Scientist: The target is a putative bacterial pre-16S rRNA nuclease, possibly just one domain of it.

Target sequence: MGILAIDFGLKRIGIAGSDDLGIASHPVKLLFNDSKEEYFDDILSIIGEREPDLILVGLPIKDDGRLKIQTDIENFAKKLMKLTSIKVTYWNENFTSKEADEILIKMNVSRKKRKSFQDMLAACLIIDSYLRSQK

Starting minibinder: QTAIERKILEILEFFLDEFEEAAKDEEKREEALELLDIAVDFFEEFLKNVHDPETERLFRRFVSLRDRLQ

Modelled complex:
Amino acid sequence: MGILAIDFGLKRIGIAGSDDLGIASHPVKLLFNDSKEEYFDDILSIIGEREPDLILVGLPIKDDGRLKIQTDIENFAKKLMKLTSIKVTYWNENFTSKEADEILIKMNVSRKKRKSFQDMLAACLIIDSYLRSQK
Amino acid sequence: QTAIERKILEILEFFLDEFEEAAKDEEKREEALELLDIAVDFFEEFLKNVHDPETERLFRRFVSLRDRLQ
Repeated sequence: MGILAIDFGLKRIGIAGSDDLGIASHPVKLLFNDSKEEYFDDILSIIGEREPDLILVGLPIKDDGRLKIQTDIENFAKKLMKLTSIKVTYWNENFTSKEADEILIKMNVSRKKRKSFQDMLAACLIIDSYLRSQK
Repeated sequence: QTAIERKILEILEFFLDEFEEAAKDEEKREEALELLDIAVDFFEEFLKNVHDPETERLFRRFVSLRDRLQ
């Protein structure tokens, strides 16, 4: 089962994929998000090359004051659903953020640097979180 | 924990390749430098926990790229 995960951010879009065995995640592409939405061409090309069975879109659970990005993520996912026949499902990004924090706390990384770097890790952690939930 | 550290290194190596490519595009260079600064700061802290020559070599590549783009 091949999985593709997308972390849609206002400035950047992270894309990760699973291996063919569905055991591990790896980064695939980092795209820059601009108002032209040219990243859809890149995403569709990646989907064509990898032929995933499932696409996960990270979606944070509501946690006061951070809801602005949620509408942008939902609009992105709805457009993607119209452009591909591959199943698109939301995945809880807050769960992956907590897991990343636990890892980075063990490495004694400062709180400011943890938050800044978590956005760069998110797509891989979405896949890892999903795979753990399927056990 | 070693598996988690290897995952982080894989992601960092991927980002270095992406930053090098993005930096070739004048429109993307400024954002690539912003991301690179964040990655260098994180990698410096990460090195305190992972002590091997290959990891240090990768870190030096990050710093070298940042210095060239400034």

Colleague: All the structures and outcomes here are computed, and none rests on a binding measurement.

Scientist: What does E10->V + F14->Y + A22->S do in the binder's first helix?

Colleague: Computed binding stays about level. Y14 keeps the phenylalanine's contacts with target P27, V28 and K29, reaches M120, and hydrogen-bonds to the L30 backbone. But V10 loses target H26 and S22 lets go of F32, so gains and losses may cancel. The start remains the working design.

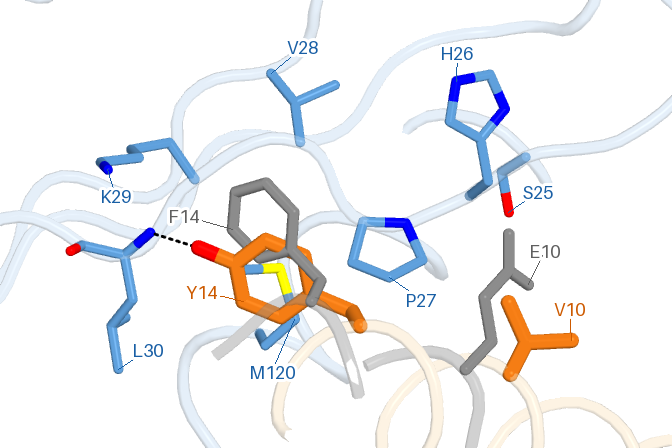
F14->Y and E10->V near target H26 through L30 and M120, with old side chains gray, new ones orange and target residues blue. In every panel, a dashed line is a polar contact in that particular model; a bond that most other predictions lack is treated as absent in the text.

Scientist: And A22->G + F42->L, one in each contacting helix?

Colleague: The predicted effect is neutral, so neither is kept. Glycine has no side chain to offer target F32. The smaller L42 still touches target V109 and F117 but misses L104. These lost contacts seem to matter little.

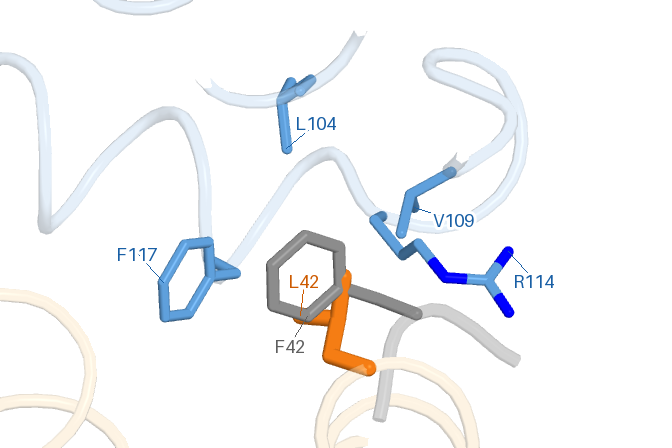
F42->L beside target L104, V109, R114 and F117.

Scientist: How does the candidate with K28->W + L35->D fare?

Colleague: It is predicted to leave stability much as it was. In the binder's loop, W28 retains target F32 and adds D34. In the second helix, D35 trades leucine's packing on target R12 and F32 for a salt bridge to R12. That may be an even exchange, and the working design stands.

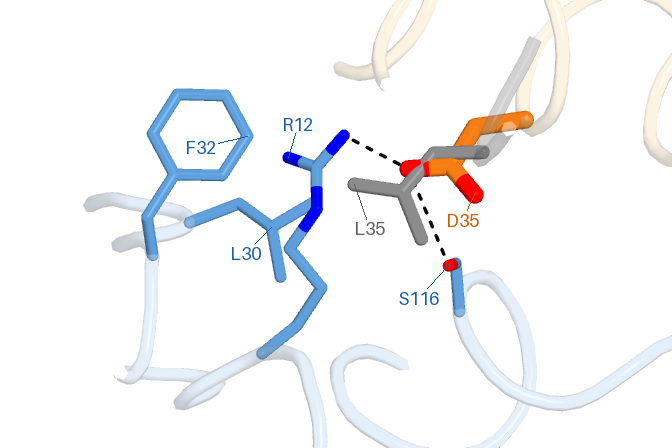
L35->D with target R12, L30, F32 and S116.

Scientist: What about I11->V alone?

Colleague: Computed binding hardly moves. One carbon shorter, valine loses target C124 but still rests on P27 and L121. This nonpolar patch apparently tolerates a little trimming, though I11 stays.

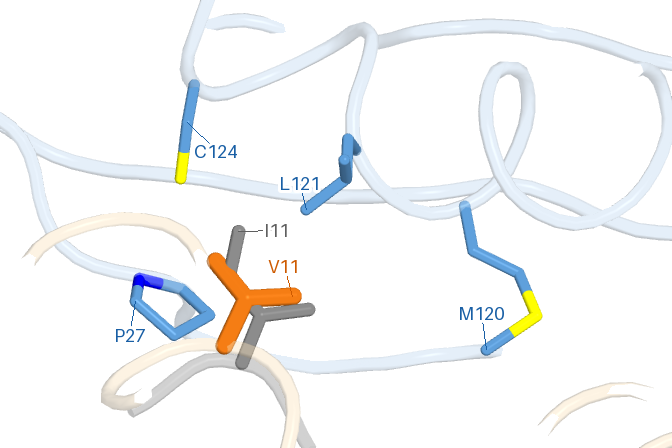
I11->V among target P27, M120, L121 and C124.

Scientist: Suppose the replacements are I11->R + F14->E + L35->T.

Colleague: Together they are predicted to destabilize the complex, and they are dropped. The binder's placement is too uncertain to read new contacts. I11 and F14 both lay against target P27, and L35 against F32. Putting charged or polar groups on those surfaces is a plausible cost, but no single replacement can be blamed.

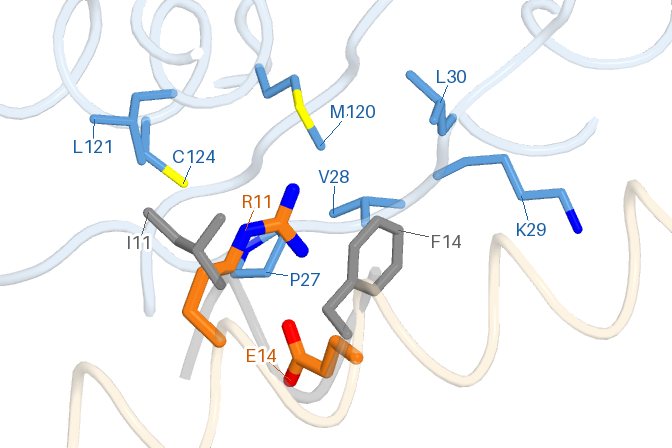
I11->R and F14->E, laid onto the earlier design's pose, near target P27 through L30, M120, L121 and C124.

Scientist: And F42->L + E45->Q, in the second helix?

Colleague: No clear change is predicted, though the pose is unreliable. F42 touched target L104, V109 and F117, while E45 made a salt bridge to K113 that neutral glutamine cannot form. The contacts can't explain this result, and the pair is left behind.

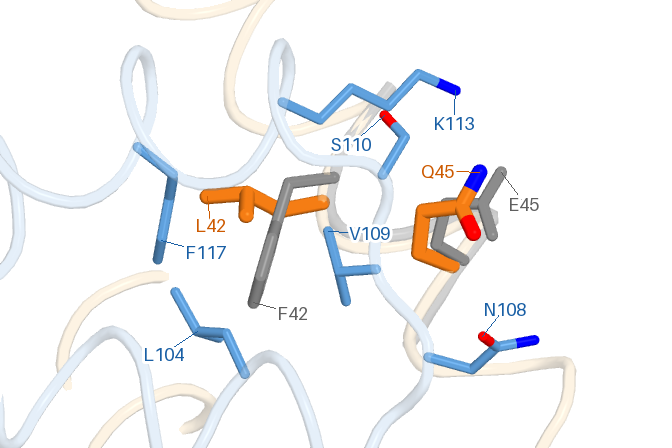
F42->L and E45->Q, laid onto the earlier design's pose, near target L104, V109, K113 and F117.

Scientist: What comes of K7->S + D41->R?

Colleague: Computed binding goes down, with no trustworthy pose, so neither is adopted. Binder K7 had hydrogen bonds to target S25, including its backbone, which serine may be too short to make. Binder D41 sat against target K113, where arginine could be repelled. Both reasons are inferences.

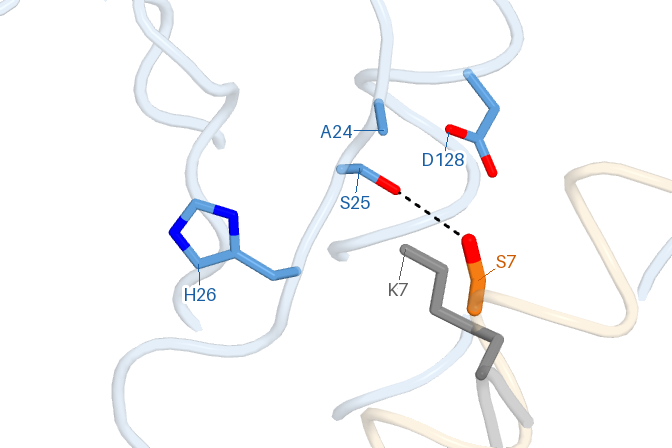
K7->S near target A24, S25, H26 and D128.

Scientist: What happens with E27->R + K28->F in the loop?

Colleague: The pair is predicted to stabilize the complex greatly, and this becomes the working design. E27 had no lasting contact, whereas R27 forms a salt bridge with target D34. F28 lies against target F32, as lysine did, and also D34. Binder E18 now engages target K29 and the L30 backbone too. Opposite charges and ring-on-ring packing probably suit this site, though their shares can't be separated.

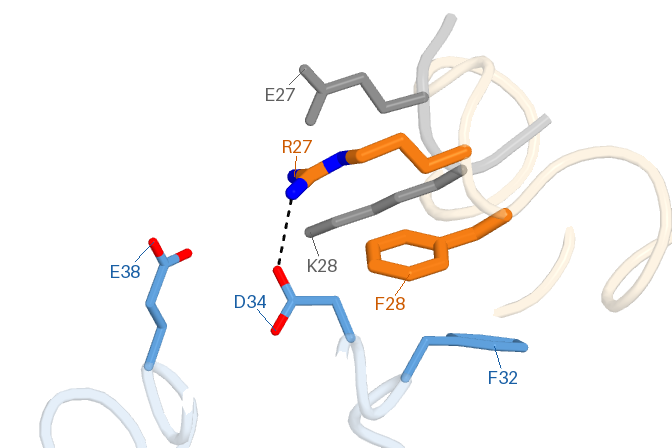
K28->F and E27->R facing target F32, D34 and E38.

Scientist: From there, what does E18->K + F28->I do?

Colleague: The predicted effect is strongly negative, and the candidate is discarded. Its pose is uncertain, so I can only reason from the old contacts. Lysine puts a positive charge where E18 paired with target K29, and isoleucine removes the ring that covered target F32 and D34. Either could hurt.

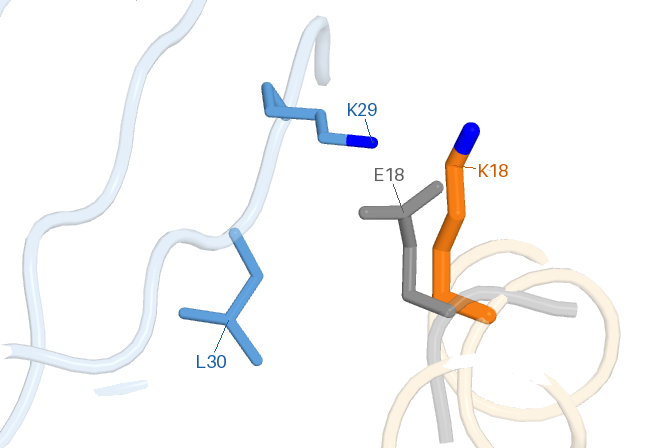
E18->K, laid onto the earlier design's pose, beside target K29 and L30.

Scientist: And F14->V + I38->N?

Colleague: Computed binding goes up, and both enter the working design. V14 touches the same target residues as phenylalanine, P27, V28 and K29, so a ring seems unnecessary there. N38, in the second helix, keeps target K113 but gives up F117, which binder I11 now reaches. The helices may settle differently, but the contacts don't clearly explain the gain.

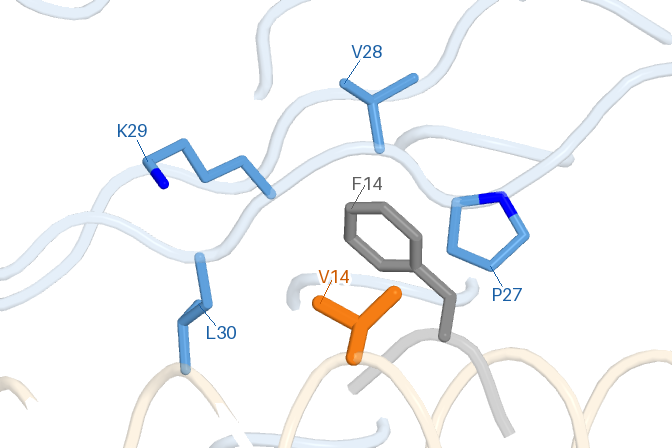
F14->V against target P27, V28, K29 and L30.

Scientist: How about F19->M + A32->W + D41->Q?

Colleague: This is predicted to destabilize the complex severely, so none is retained. Binder M19 loses phenylalanine's hold on target F32, although W32 packs there where alanine only grazed it. Q41 turns a salt bridge with target K113 into a hydrogen bond. Binder V14 also slips off target V28 and K29, so perhaps the bulky tryptophan displaces the first helix.

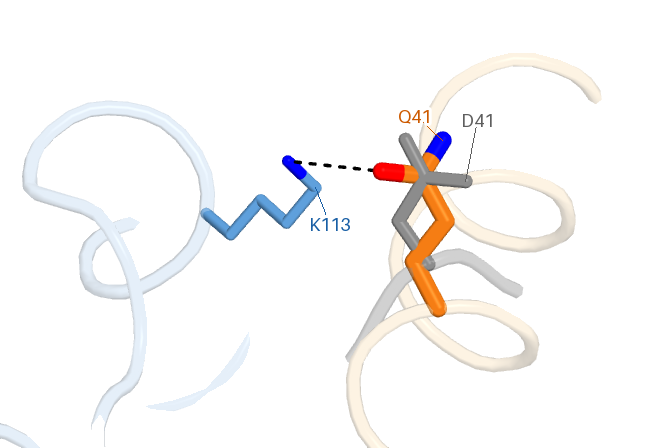
D41->Q beside target K113.

Scientist: What is the outcome of I4->R + L12->F + F15->Q, all in the first helix?

Colleague: The predicted effect is positive, and all three join the working design. R4 still lies on target I103, and F12 offers target F117 a ring in place of leucine. Q15 gives up packing on target L30 and M120, but keeps F117 and hydrogen-bonds to S116. Binder F42 also gains target L104 and M107. A polar partner may suit the serine, though the credit belongs to the set.

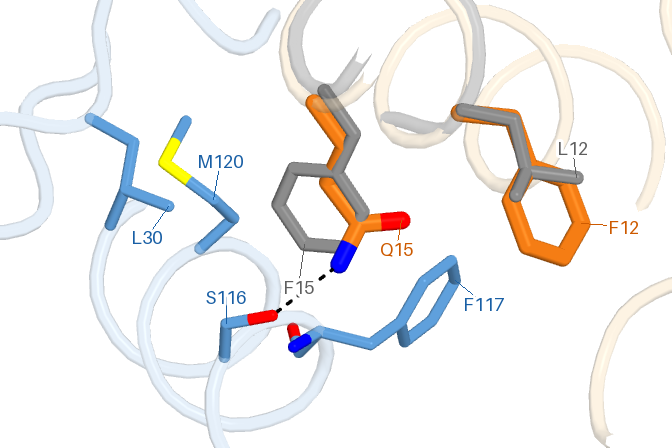
F15->Q and L12->F near target L30, S116, F117 and M120.

Scientist: And R27->L + D41->V?

Colleague: Computed binding goes down, and the working design is unchanged. R27 had salt bridges with target D34 and E38, while leucine merely touches D34. V41 still contacts target K113, but without a charge to complement it. Losing favorable charges is the likely cost.

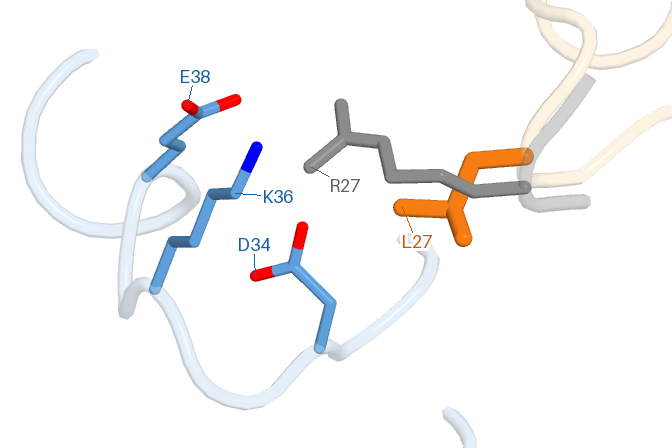
R27->L near target D34, K36 and E38.

Scientist: What does F42->L do by itself?

Colleague: It is predicted to make little difference. Leucine retains target M107, R114 and F117 while losing L104 and V109. As in the earlier pairs containing it, the smaller hydrophobic side chain appears adequate. F42 stays.

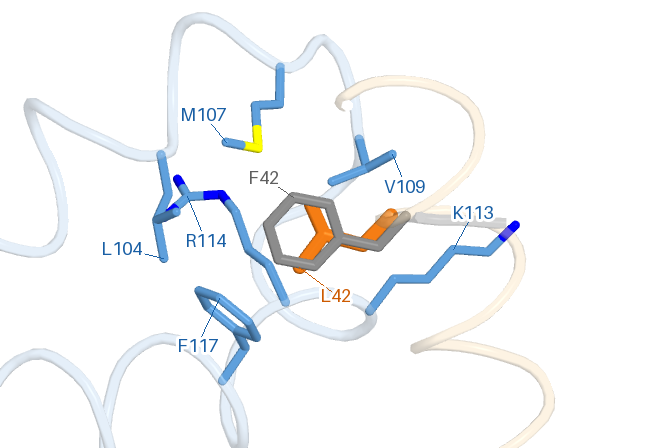
F42->L among target L104, M107, V109, R114 and F117.

Scientist: What about E10->T + E18->W, in the first helix?

Colleague: The predicted effect is negative, so both are set aside. T10 keeps the contact with target P27. W18 loses glutamate's salt bridge to target K29 and spreads over R12, L30, L31 and F32. Meanwhile binder E31 comes off target F32, and binder L35 off R12. The large ring may crowd its neighbors despite its added contacts.

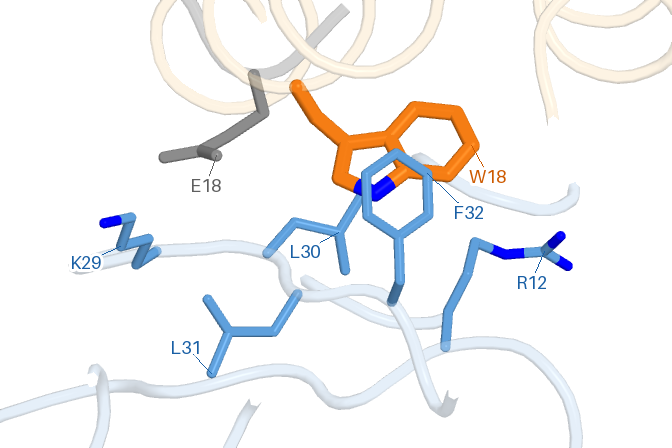
E18->W with target R12, K29, L30, L31 and F32.

Scientist: And E18->A alone?

Colleague: It is predicted to stabilize the complex, and is carried into the working design. Alanine gives up the salt bridge to target K29 and touches only L30, which binder V14 now reaches too. So that bridge is dispensable, and its loss alone is unlikely to explain the lysine and tryptophan candidates. A small side chain may let the helix sit more snugly on the target's strand.

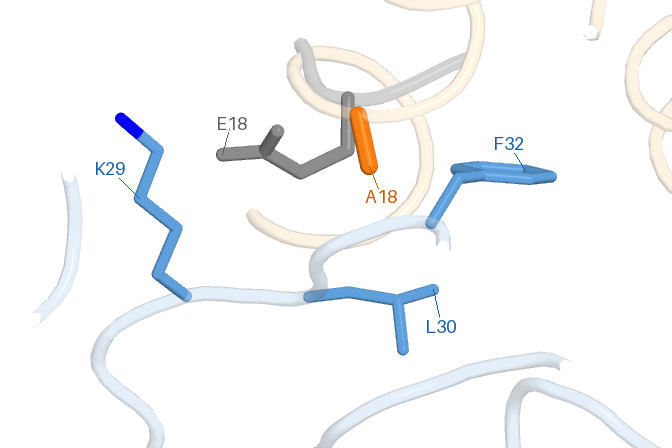
E18->A near target K29, L30 and F32.

Scientist: Which design comes out best overall?

Colleague: The one carrying I4->R + L12->F + F14->V + F15->Q + E18->A + E27->R + K28->F + I38->N. Its computed binding is far above that of the start, and its interface is modelled with confidence.

Final sequence: QTARERKILEIFEVQLDAFEEAAKDERFREEALELLDNAVDFFEEFLKNVHDPETERLFRRFVSLRDRLQ

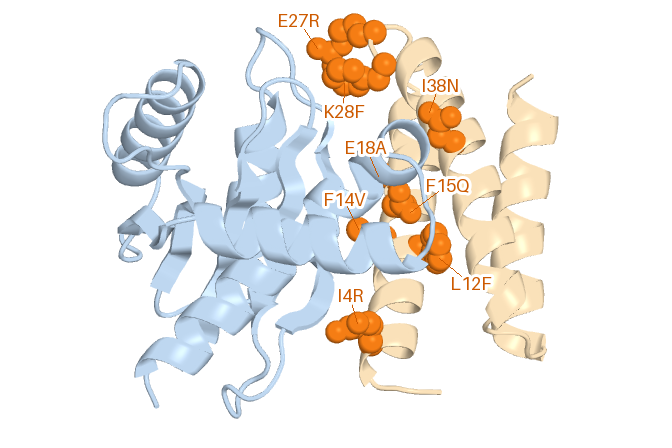
The whole final complex, with the target pale blue, the binder pale orange and side chains that differ from the start as orange spheres.

Scientist: So what does this target want from a binder?

Colleague: The predictions favor a largely nonpolar first helix with some small side chains. Binder I8, I11 and F12 gather around target F117, with I11 also covering P27 and L121, while V14 and A18 fit against the strand from P27 to L30. Target F32 is surrounded by binder F19, A22, F28, A32 and L35. At binder position 42, either phenylalanine or leucine serves.

Around that packing, they favor matched polar groups: binder R27 for target D34 and E38, K7 for S25 and D128, Q15 for S116, N38 for the K112 backbone, and D41 beside K113. The largest predicted gain comes with arginine at 27 and phenylalanine at 28 together.

They argue against charges at binder positions 11 and 14, long or bulky side chains at 18, tryptophan at 32, losing the rings at 19 and 28, and removing the charges at 7, 27 and 41. Those warnings come from combined replacements, so each is tentative. The one gain traced to a single replacement, alanine at 18, suggests that fit can matter more here than keeping a salt bridge.